The target was an ECF-subfamily RNA polymerase sigma-70 factor from Bacteroidia, possibly a single domain of it: MTTMQFNDRLLGLQDKLLYFALSLTANDEDARDLLQETILKALTYRKQFTANTNFKAWVFTIMKNTFINNYRRNQKTRNTFDGNEDAAGGL

The starting binder was an antibody Fv with heavy and light variable domains: VH: QVQLVQSGAEVKKPGASVKVSCKASGYTFTTFDIHWVRQAPGQGLEWVGWISAYDGDTFYAQKFRGRVTMTRDTSISTAYMELSRLRSDDTAVYYCARGLGLGYSFSFGYWGRGTLVTVSS VL: QAVLTQPPSVSGAPGQRVTISCTGSSSNPGLRTSVHWYQQLPGTAPKLLIYGNNQRPSGVPDRFSGSKSGTSASLAITGLQAEDEADYYCQSLDIRGRVHVFGGGTQLTVL

Here is the predicted structure of the unmutated complex.
Amino acid sequence: MTTMQFNDRLLGLQDKLLYFALSLTANDEDARDLLQETILKALTYRKQFTANTNFKAWVFTIMKNTFINNYRRNQKTRNTFDGNEDAAGGL
Amino acid sequence: QVQLVQSGAEVKKPGASVKVSCKASGYTFTTFDIHWVRQAPGQGLEWVGWISAYDGDTFYAQKFRGRVTMTRDTSISTAYMELSRLRSDDTAVYYCARGLGLGYSFSFGYWGRGTLVTVSS
Amino acid sequence: QAVLTQPPSVSGAPGQRVTISCTGSSSNPGLRTSVHWYQQLPGTAPKLLIYGNNQRPSGVPDRFSGSKSGTSASLAITGLQAEDEADYYCQSLDIRGRVHVFGGGTQLTVL
Repeated sequence: MTTMQFNDRLLGLQDKLLYFALSLTANDEDARDLLQETILKALTYRKQFTANTNFKAWVFTIMKNTFINNYRRNQKTRNTFDGNEDAAGGL
Repeated sequence: QVQLVQSGAEVKKPGASVKVSCKASGYTFTTFDIHWVRQAPGQGLEWVGWISAYDGDTFYAQKFRGRVTMTRDTSISTAYMELSRLRSDDTAVYYCARGLGLGYSFSFGYWGRGTLVTVSS
Repeated sequence: QAVLTQPPSVSGAPGQRVTISCTGSSSNPGLRTSVHWYQQLPGTAPKLLIYGNNQRPSGVPDRFSGSKSGTSASLAITGLQAEDEADYYCQSLDIRGRVHVFGGGTQLTVL
């Protein structure tokens, strides 16, 4: 698969990925950041994609894993700096 | 530079079907979904659904499921919306629209001029 | 199908400021995401006026502004001009249903 073919397939998923990112983050700015990070990771890990497997599933897994890792990192940061702030402060 | 050019006005009888086209230019057609939005005379905007120009996947508003079919032909950068079993309350201008840009696809930055579909006896 | 709530009409004199509200309902929380605004001049297609709650596309004058707080959004037009007489629609995504939802529309009359 050529670089151009890979990029076209990835960009063809962008609107579906944005819907999924919004379902995960419930915030437009966070969803946009997650979409951009997912695209960059897909490009970075391109050579790890196994030809003749489900490309859509591979990219969506990158997004899901990226979200989970960002959530875990944010919880650790929140717990470290947020010792005085009540968890009920989130709406 | 981005343009969405729609087919001309149609007059149909109740029970018939109509197929409206939307030809895209000025961008890579497969990179953005095409949305369809209708507006009955004197009424507001109503979202009908979207089609992925890349793979042909679709999603329709509940009201139209079972009557609407969206398709596309990537070789001529054209999306289609077909509405069947027409009723008089389907009389409306039907617009195609595209999102503004990457990450901003849910704000409709580009619109066709609309296609008037009149359903009358 | 869900509809965001807008006043049916607003009016103002040239040079004045008007605002148009857009609210979700308890049965349709459509304002949980960004709100976009469209201007529709008579006989024309809608034109994107505001996106992402408060951003203006190129070519939209800065006398148009948007804001959002909670489940309510607002379009403000300052320095009202005769050519602003149009219909205005808000729009957002209902995440749960993956449905794009428009407001009922607001007719602006310039006195």

The site was a mostly helical surface running from target Asp8 to Ile39, with a loop at Ala26 and Asn27. It placed a polar stretch, Gln14, Asp15 and Lys16, beside a hydrophobic patch formed by Leu18, Tyr19 and Leu22. In the starting design, heavy CDR-H1 and CDR-H2 faced the polar stretch, CDR-H3 reached from there across the patch, and the light chain met target Tyr19 and Asp28. Residues are numbered sequentially along each chain, not by an antibody scheme. Nothing was measured at the bench; every structure and effect on binding was computed.

The first variant put isoleucine in place of heavy Leu102, in CDR-H3, and was predicted to strengthen binding. Leucine had rested against target Gln14, and isoleucine kept that contact while also reaching Leu11. The two side chains are the same size but branch at different points, so the gain probably came from a better fit to the nonpolar surface. The change was carried forward.

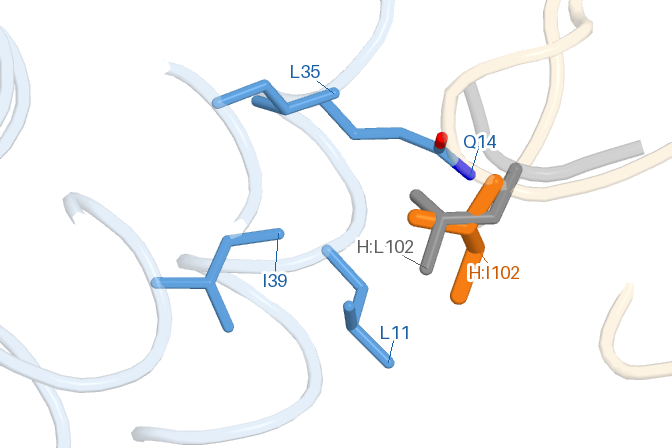
Isoleucine in place of heavy Leu102 near target Leu11 and Gln14, with the old side chain gray, the new one orange and target residues blue. Here and below, any dashes link polar atoms that lie close in one sampled model; a bond that most other predictions lack is treated as absent in the text.

With lysine in place of heavy Asp33, in CDR-H1, predicted binding was far weaker than for the best design so far. The aspartate had sat close to target Asp15, a pairing of like charges, but had also shared a backbone hydrogen bond with it. Lysine still touched Asp15, yet lost that bond and formed no salt bridge. Heavy Trp50 lost its packing against target Tyr19, and heavy Ser52 its hydrogen bond to target Lys16, although heavy Asp57 gained a salt bridge to that lysine. Reversing the charge apparently unsettled the surrounding contacts.

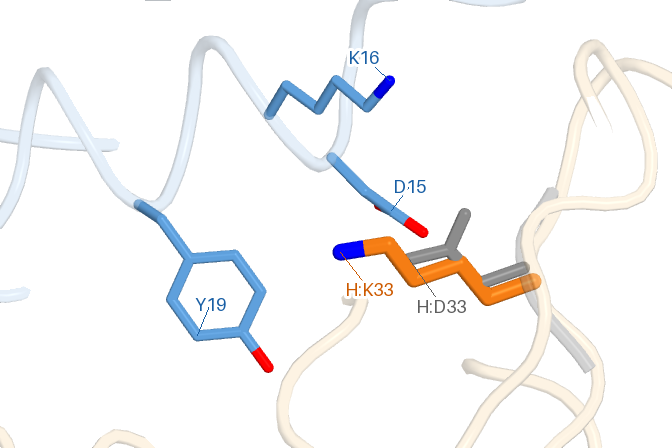
Lysine in place of heavy Asp33, with target Asp15, Lys16 and Tyr19.

Proline in place of heavy Gly103, in CDR-H3, ranked far worse. The glycine had only grazed target Gln14, Leu18, Arg32 and Leu35. The variant could not be placed reliably on the target, so its contacts were unknown. Proline's ring restricts the backbone and may have ruled out the shape this loop needed.

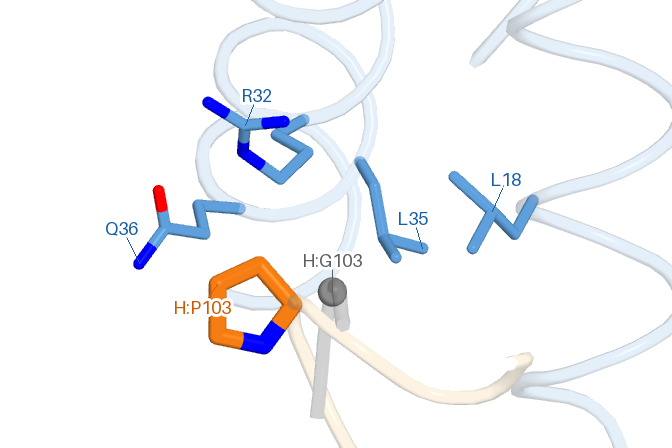
Proline in place of heavy Gly103, near target Leu18, Arg32 and Leu35.

Glycine in place of heavy Leu100 was predicted to weaken binding greatly. Neither residue made a lasting contact with the target. Further along CDR-H3, however, heavy Tyr104 came away from target Arg32, and heavy Ser105 lost its hydrogen bond to target Asp15. The leucine probably supported the loop, holding other residues where they could reach the target.

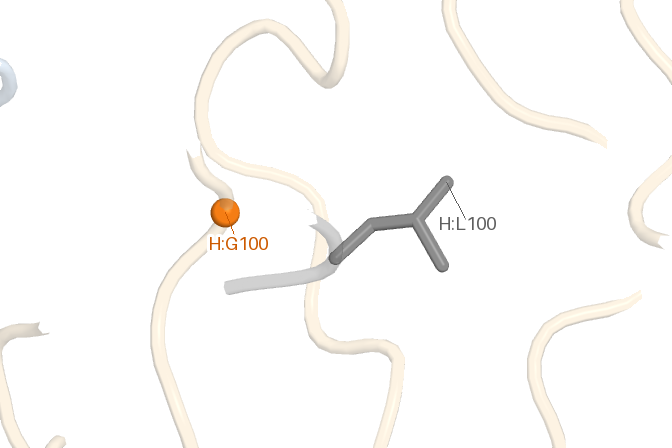
Glycine in place of heavy Leu100, with the old binder laid onto the new pose and no target residue close enough to draw.

A variant with histidine in place of heavy Ser105 underperformed in silico. The serine's small hydroxyl had formed a hydrogen bond with target Asp15. Histidine lay against Gln14, Asp15 and Leu18 without making that bond, and the backbone hydrogen bond between heavy Thr31 and target Gln14 also disappeared. Broader packing seemed a poor exchange for well-placed polar contacts.

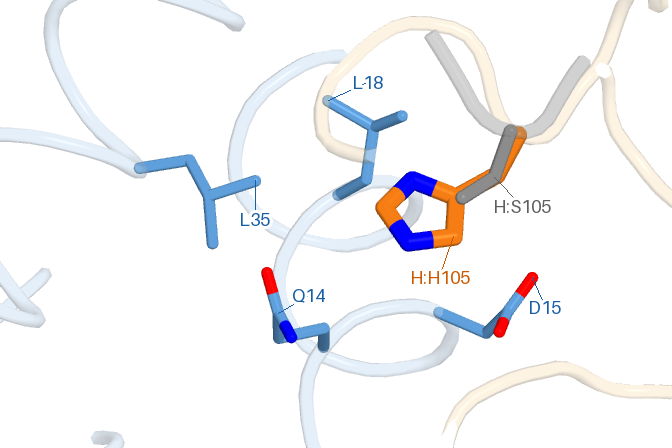
Histidine in place of heavy Ser105, beside target Gln14, Asp15 and Leu18.

Putting glycine in place of heavy Phe106, in CDR-H3, made predicted binding much weaker. The phenyl ring had covered target Leu18, Tyr19 and Leu22, and without it no dependable pose emerged. Glycine has no side chain to bury against such a patch, which suggested that a hydrophobic anchor had been removed.

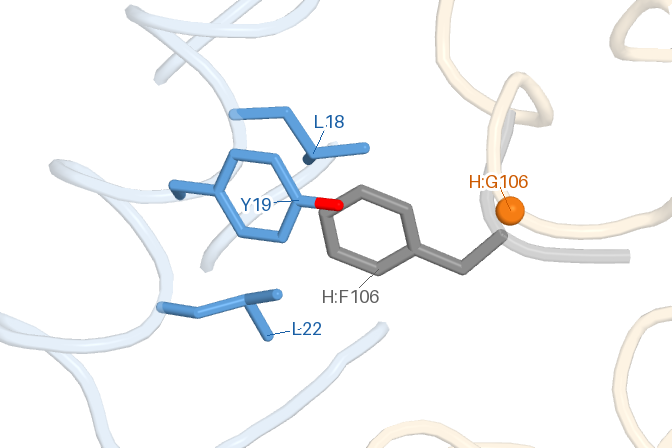
Glycine in place of heavy Phe106, facing target Leu18, Tyr19 and Leu22.

Leucine in place of heavy Phe32, in CDR-H1, ranked far below the best design so far. Phenylalanine had pressed against target Gln14, whereas leucine only brushed Asp15. Heavy Thr31 lost its packing with target Leu11 and heavy Ser52 its bond to target Lys16, while heavy Tyr54 picked up a contact with target Asp8. The ring may have helped position its neighbours in a way that a smaller aliphatic side chain could not.

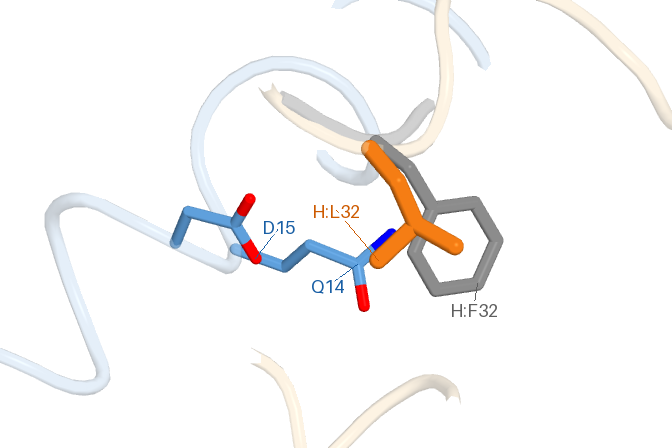
Leucine in place of heavy Phe32, with target Gln14 and Asp15.

The next variant combined serine in place of heavy Gly103 with phenylalanine in place of light His100, and was predicted to bind far worse. The histidine, in CDR-L3, had made a hydrogen bond to target Tyr19 that a phenyl ring cannot reproduce, while the glycine had only skimmed the target. The new pose was too uncertain to interpret, and the loss could not be assigned to either change alone.

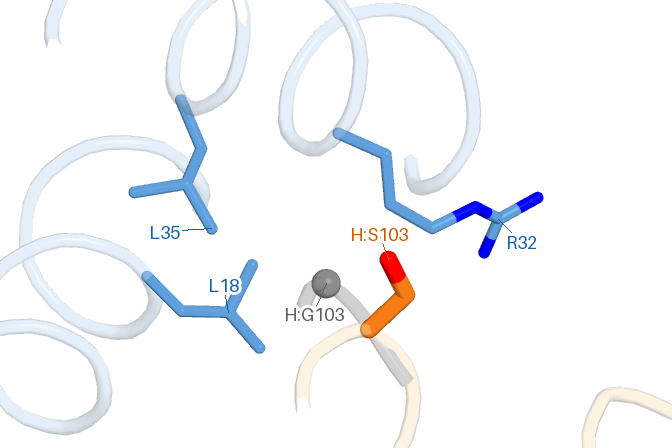
Serine in place of heavy Gly103, near target Leu18, Arg32 and Leu35.

Asparagine in place of heavy Gly103, together with lysine in place of light Arg32, left predicted binding about the same. The asparagine formed a hydrogen bond to the backbone of target Arg32 and lay against that residue and Gln36. In CDR-L1, the lysine gave up the arginine's faint contacts with target Ala26 and Asp28. The effects may have cancelled, or both may have been small. Heavy position 103 could evidently hold more than glycine, but neither change was kept.

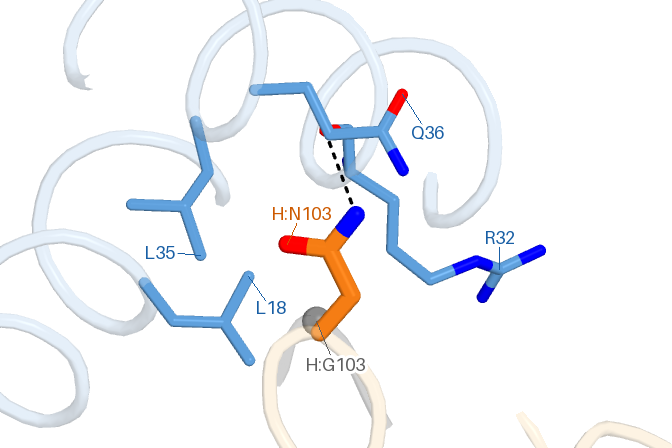
Asparagine in place of heavy Gly103, with target Arg32, Leu35 and Gln36.

Lysine in place of heavy Ser105 underperformed by a wide margin in silico. A positive charge might seem a natural partner for target Asp15, to which the serine had been hydrogen-bonded, but the variant had no trustworthy pose in which to look for a salt bridge. Lysine may simply have been too long for the space.

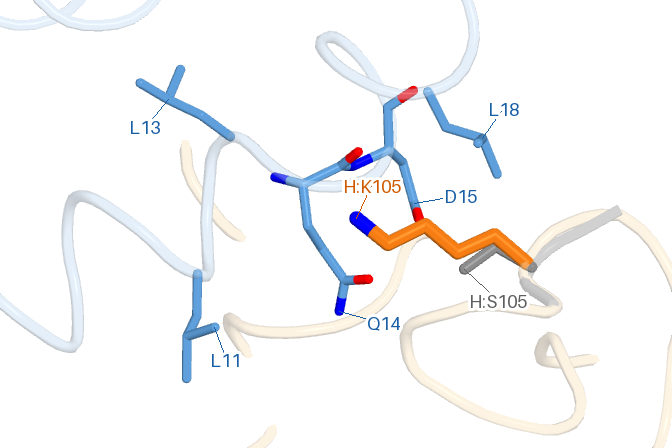
Lysine in place of heavy Ser105, laid onto the earlier design's pose near target Gln14, Asp15 and Leu18.

Histidine in place of heavy Thr31 and alanine in place of heavy Gly109 were together predicted to strengthen binding. In CDR-H1, histidine preserved the threonine's packing against target Leu11 and its backbone hydrogen bond with Gln14, and added a hydrogen bond to Asp8. Heavy Ser105 also gained a bond to target Gln14. Position 109, in CDR-H3, had no stable contact with the target before or after, though alanine could have stiffened the loop. The changes were never separated, and both were carried forward.

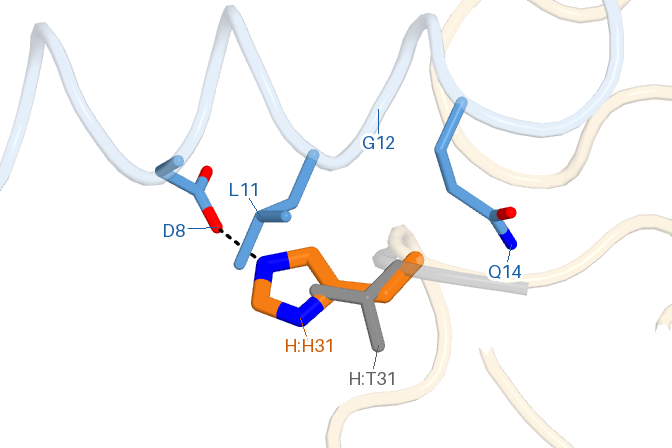
Histidine in place of heavy Thr31, beside target Asp8, Leu11 and Gln14.

On that background, asparagine in place of heavy Ser105 ranked far worse. Like serine, it made hydrogen bonds to target Gln14 and Asp15, and it added packing against Asp15 and Leu18, so the contacts did not explain the result. Taken with histidine and lysine, it suggested that this position had little tolerance for anything larger than serine.

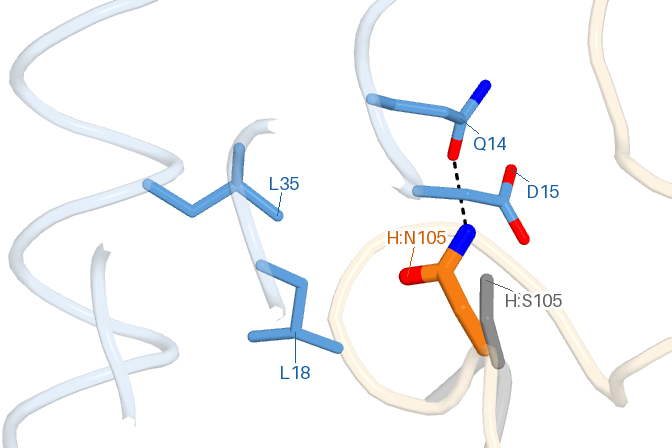
Asparagine in place of heavy Ser105, with target Gln14, Asp15 and Leu18.

With glycine in place of light Leu31, in CDR-L1, predicted binding was stronger. Neither residue engaged the target consistently, and the contacts offered no explanation. One possibility was that glycine let the loop settle more comfortably beside target Ala26 to Asp28. The change became part of the best design so far.

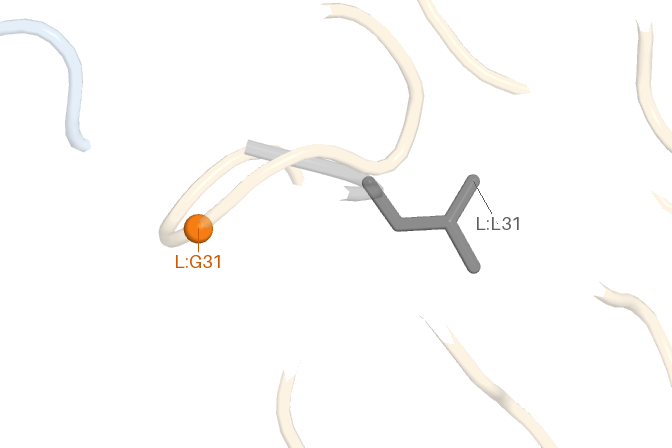
Glycine in place of light Leu31, with the old binder laid onto the new pose and no target residue near enough to show.

Arginine in place of heavy Phe106 was predicted to weaken binding sharply. It lay across target Leu18, Tyr19 and Leu22 as phenylalanine had, and even reached Asp28 with a salt bridge, while heavy Ser105 lost its bond to target Gln14. A flexible, charged side chain was probably a much poorer cover for the hydrophobic patch, at a cost the salt bridge could not repay.

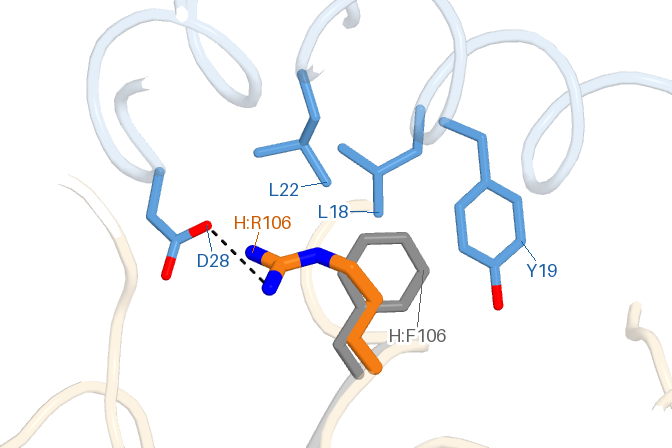
Arginine in place of heavy Phe106, with target Leu18, Tyr19, Leu22 and Asp28.

Glycine in place of heavy Phe106 was then tried on the updated design, and again ranked far worse. This time the contacts could be read: the packing of position 106 against target Leu18, Tyr19 and Leu22 was gone. So were the hydrogen bonds from heavy Trp50 to target Tyr19 and from heavy Ser105 to target Gln14, although heavy Asp57 gained a salt bridge to target Lys16. The intervening changes had not made the ring dispensable.

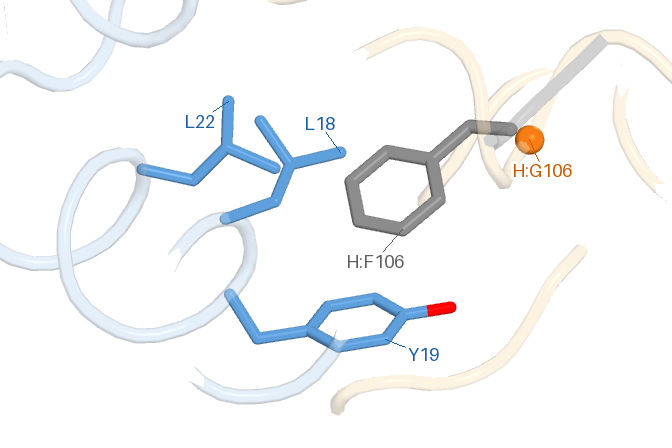
Glycine in place of heavy Phe106, opposite target Leu18, Tyr19 and Leu22.

A variant carrying asparagine in place of heavy Asp55, in CDR-H2, was predicted to bind much worse. The aspartate's salt bridge with target Lys16 became a hydrogen bond, and heavy Asp57 took over as the lysine's charged partner. Since asparagine has nearly the same shape as aspartate, the result pointed to a need for the charge at position 55 itself.

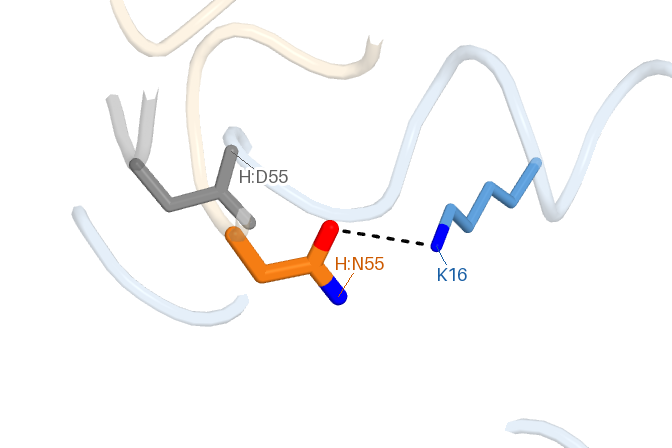
Asparagine in place of heavy Asp55, beside target Lys16.

Serine in place of heavy Asp57, paired with serine in place of light Arg32, strongly underperformed in silico. The heavy serine formed a hydrogen bond to target Lys16 where the aspartate had packed against it. The light arginine had by now been resting against target Ala26 and Asn27, with a bond between its backbone and that of target Asp28. Its replacement kept the Asn27 and Asp28 contacts but exchanged the Ala26 packing for a hydrogen bond to that residue's backbone. Lost packing or lost negative charge near Lys16 could have been responsible, but neither change was tested alone.

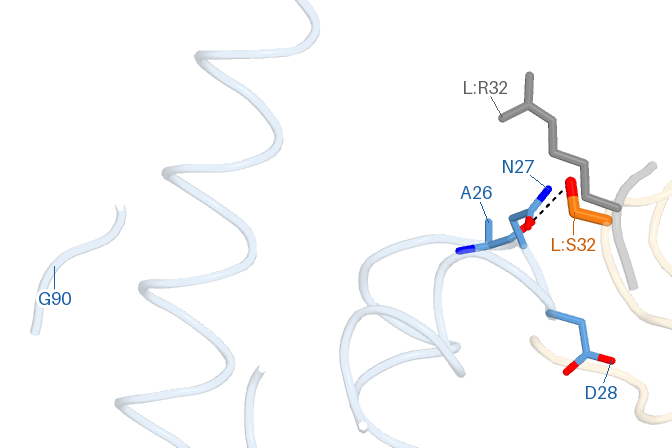
Serine in place of light Arg32, with target Ala26, Asn27 and Asp28.

Glutamate in place of heavy Asp55 gave far weaker predicted binding. It retained the charge but lost the salt bridge to target Lys16 and found no other regular partner. Heavy Asp57 again paired with the lysine, while heavy Trp50 lost both its packing and its hydrogen bond with target Tyr19, and heavy Ser105 lost its bond to target Gln14. Side-chain length therefore seemed to matter here as well as charge.

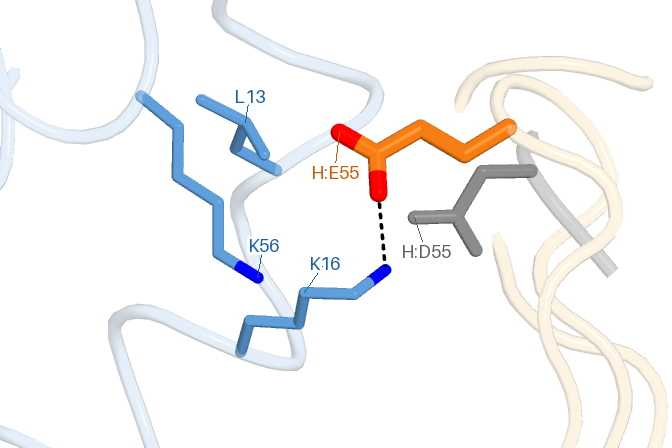
Glutamate in place of heavy Asp55, near target Leu13, Lys16 and Lys56.

The best design overall had isoleucine in place of heavy Leu102, histidine in place of heavy Thr31, alanine in place of heavy Gly109 and glycine in place of light Leu31. It ranked far better than the starting design, and its interface was predicted with confidence.

Its sequence was: VH: QVQLVQSGAEVKKPGASVKVSCKASGYTFTHFDIHWVRQAPGQGLEWVGWISAYDGDTFYAQKFRGRVTMTRDTSISTAYMELSRLRSDDTAVYYCARGLGIGYSFSFAYWGRGTLVTVSS VL: QAVLTQPPSVSGAPGQRVTISCTGSSSNPGGRTSVHWYQQLPGTAPKLLIYGNNQRPSGVPDRFSGSKSGTSASLAITGLQAEDEADYYCQSLDIRGRVHVFGGGTQLTVL

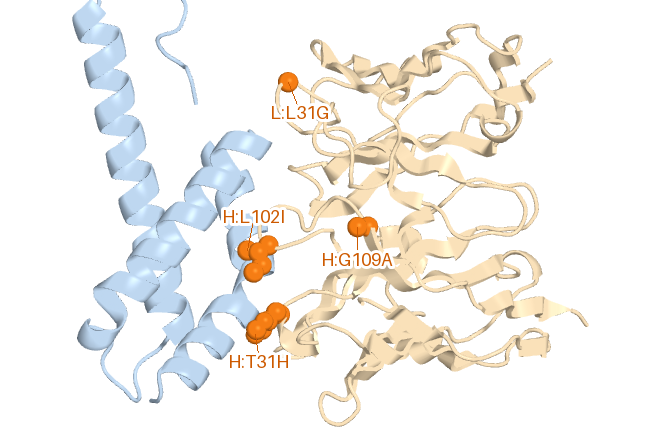
The final complex, with the target pale blue, the binder pale orange and the side chains that differ from the start as orange spheres.

For this target, the predictions favored an aromatic ring on the hydrophobic patch and short, well-placed polar side chains next to it. Heavy Phe106 covered target Leu18, Tyr19 and Leu22, with heavy Trp50, light Leu93 and light His100 also gathered around Tyr19. Heavy Ser105 supplied a small hydroxyl for target Gln14 and Asp15, and heavy Asp55 a carboxylate of suitable reach for target Lys16. Around that core, the preferred design had a branched hydrophobic residue at heavy 102 and a histidine at heavy 31 reaching target Asp8, the latter tested only alongside heavy Ala109. Light Arg32 and Ser34 held the stretch from target Ala26 to Asp28, with glycine favored over leucine at light 31.

The predictions argued against enlarging heavy Ser105, removing or charging the side chain at heavy 106, neutralizing or lengthening heavy Asp55, and putting proline at heavy 103. They also favored keeping heavy Phe32 and Leu100, which appeared to support their loops. Positive residues placed near target aspartates, at heavy 33, 105 and 106, all ranked far worse, so fit to the existing contacts was a better guide than opposite charge alone.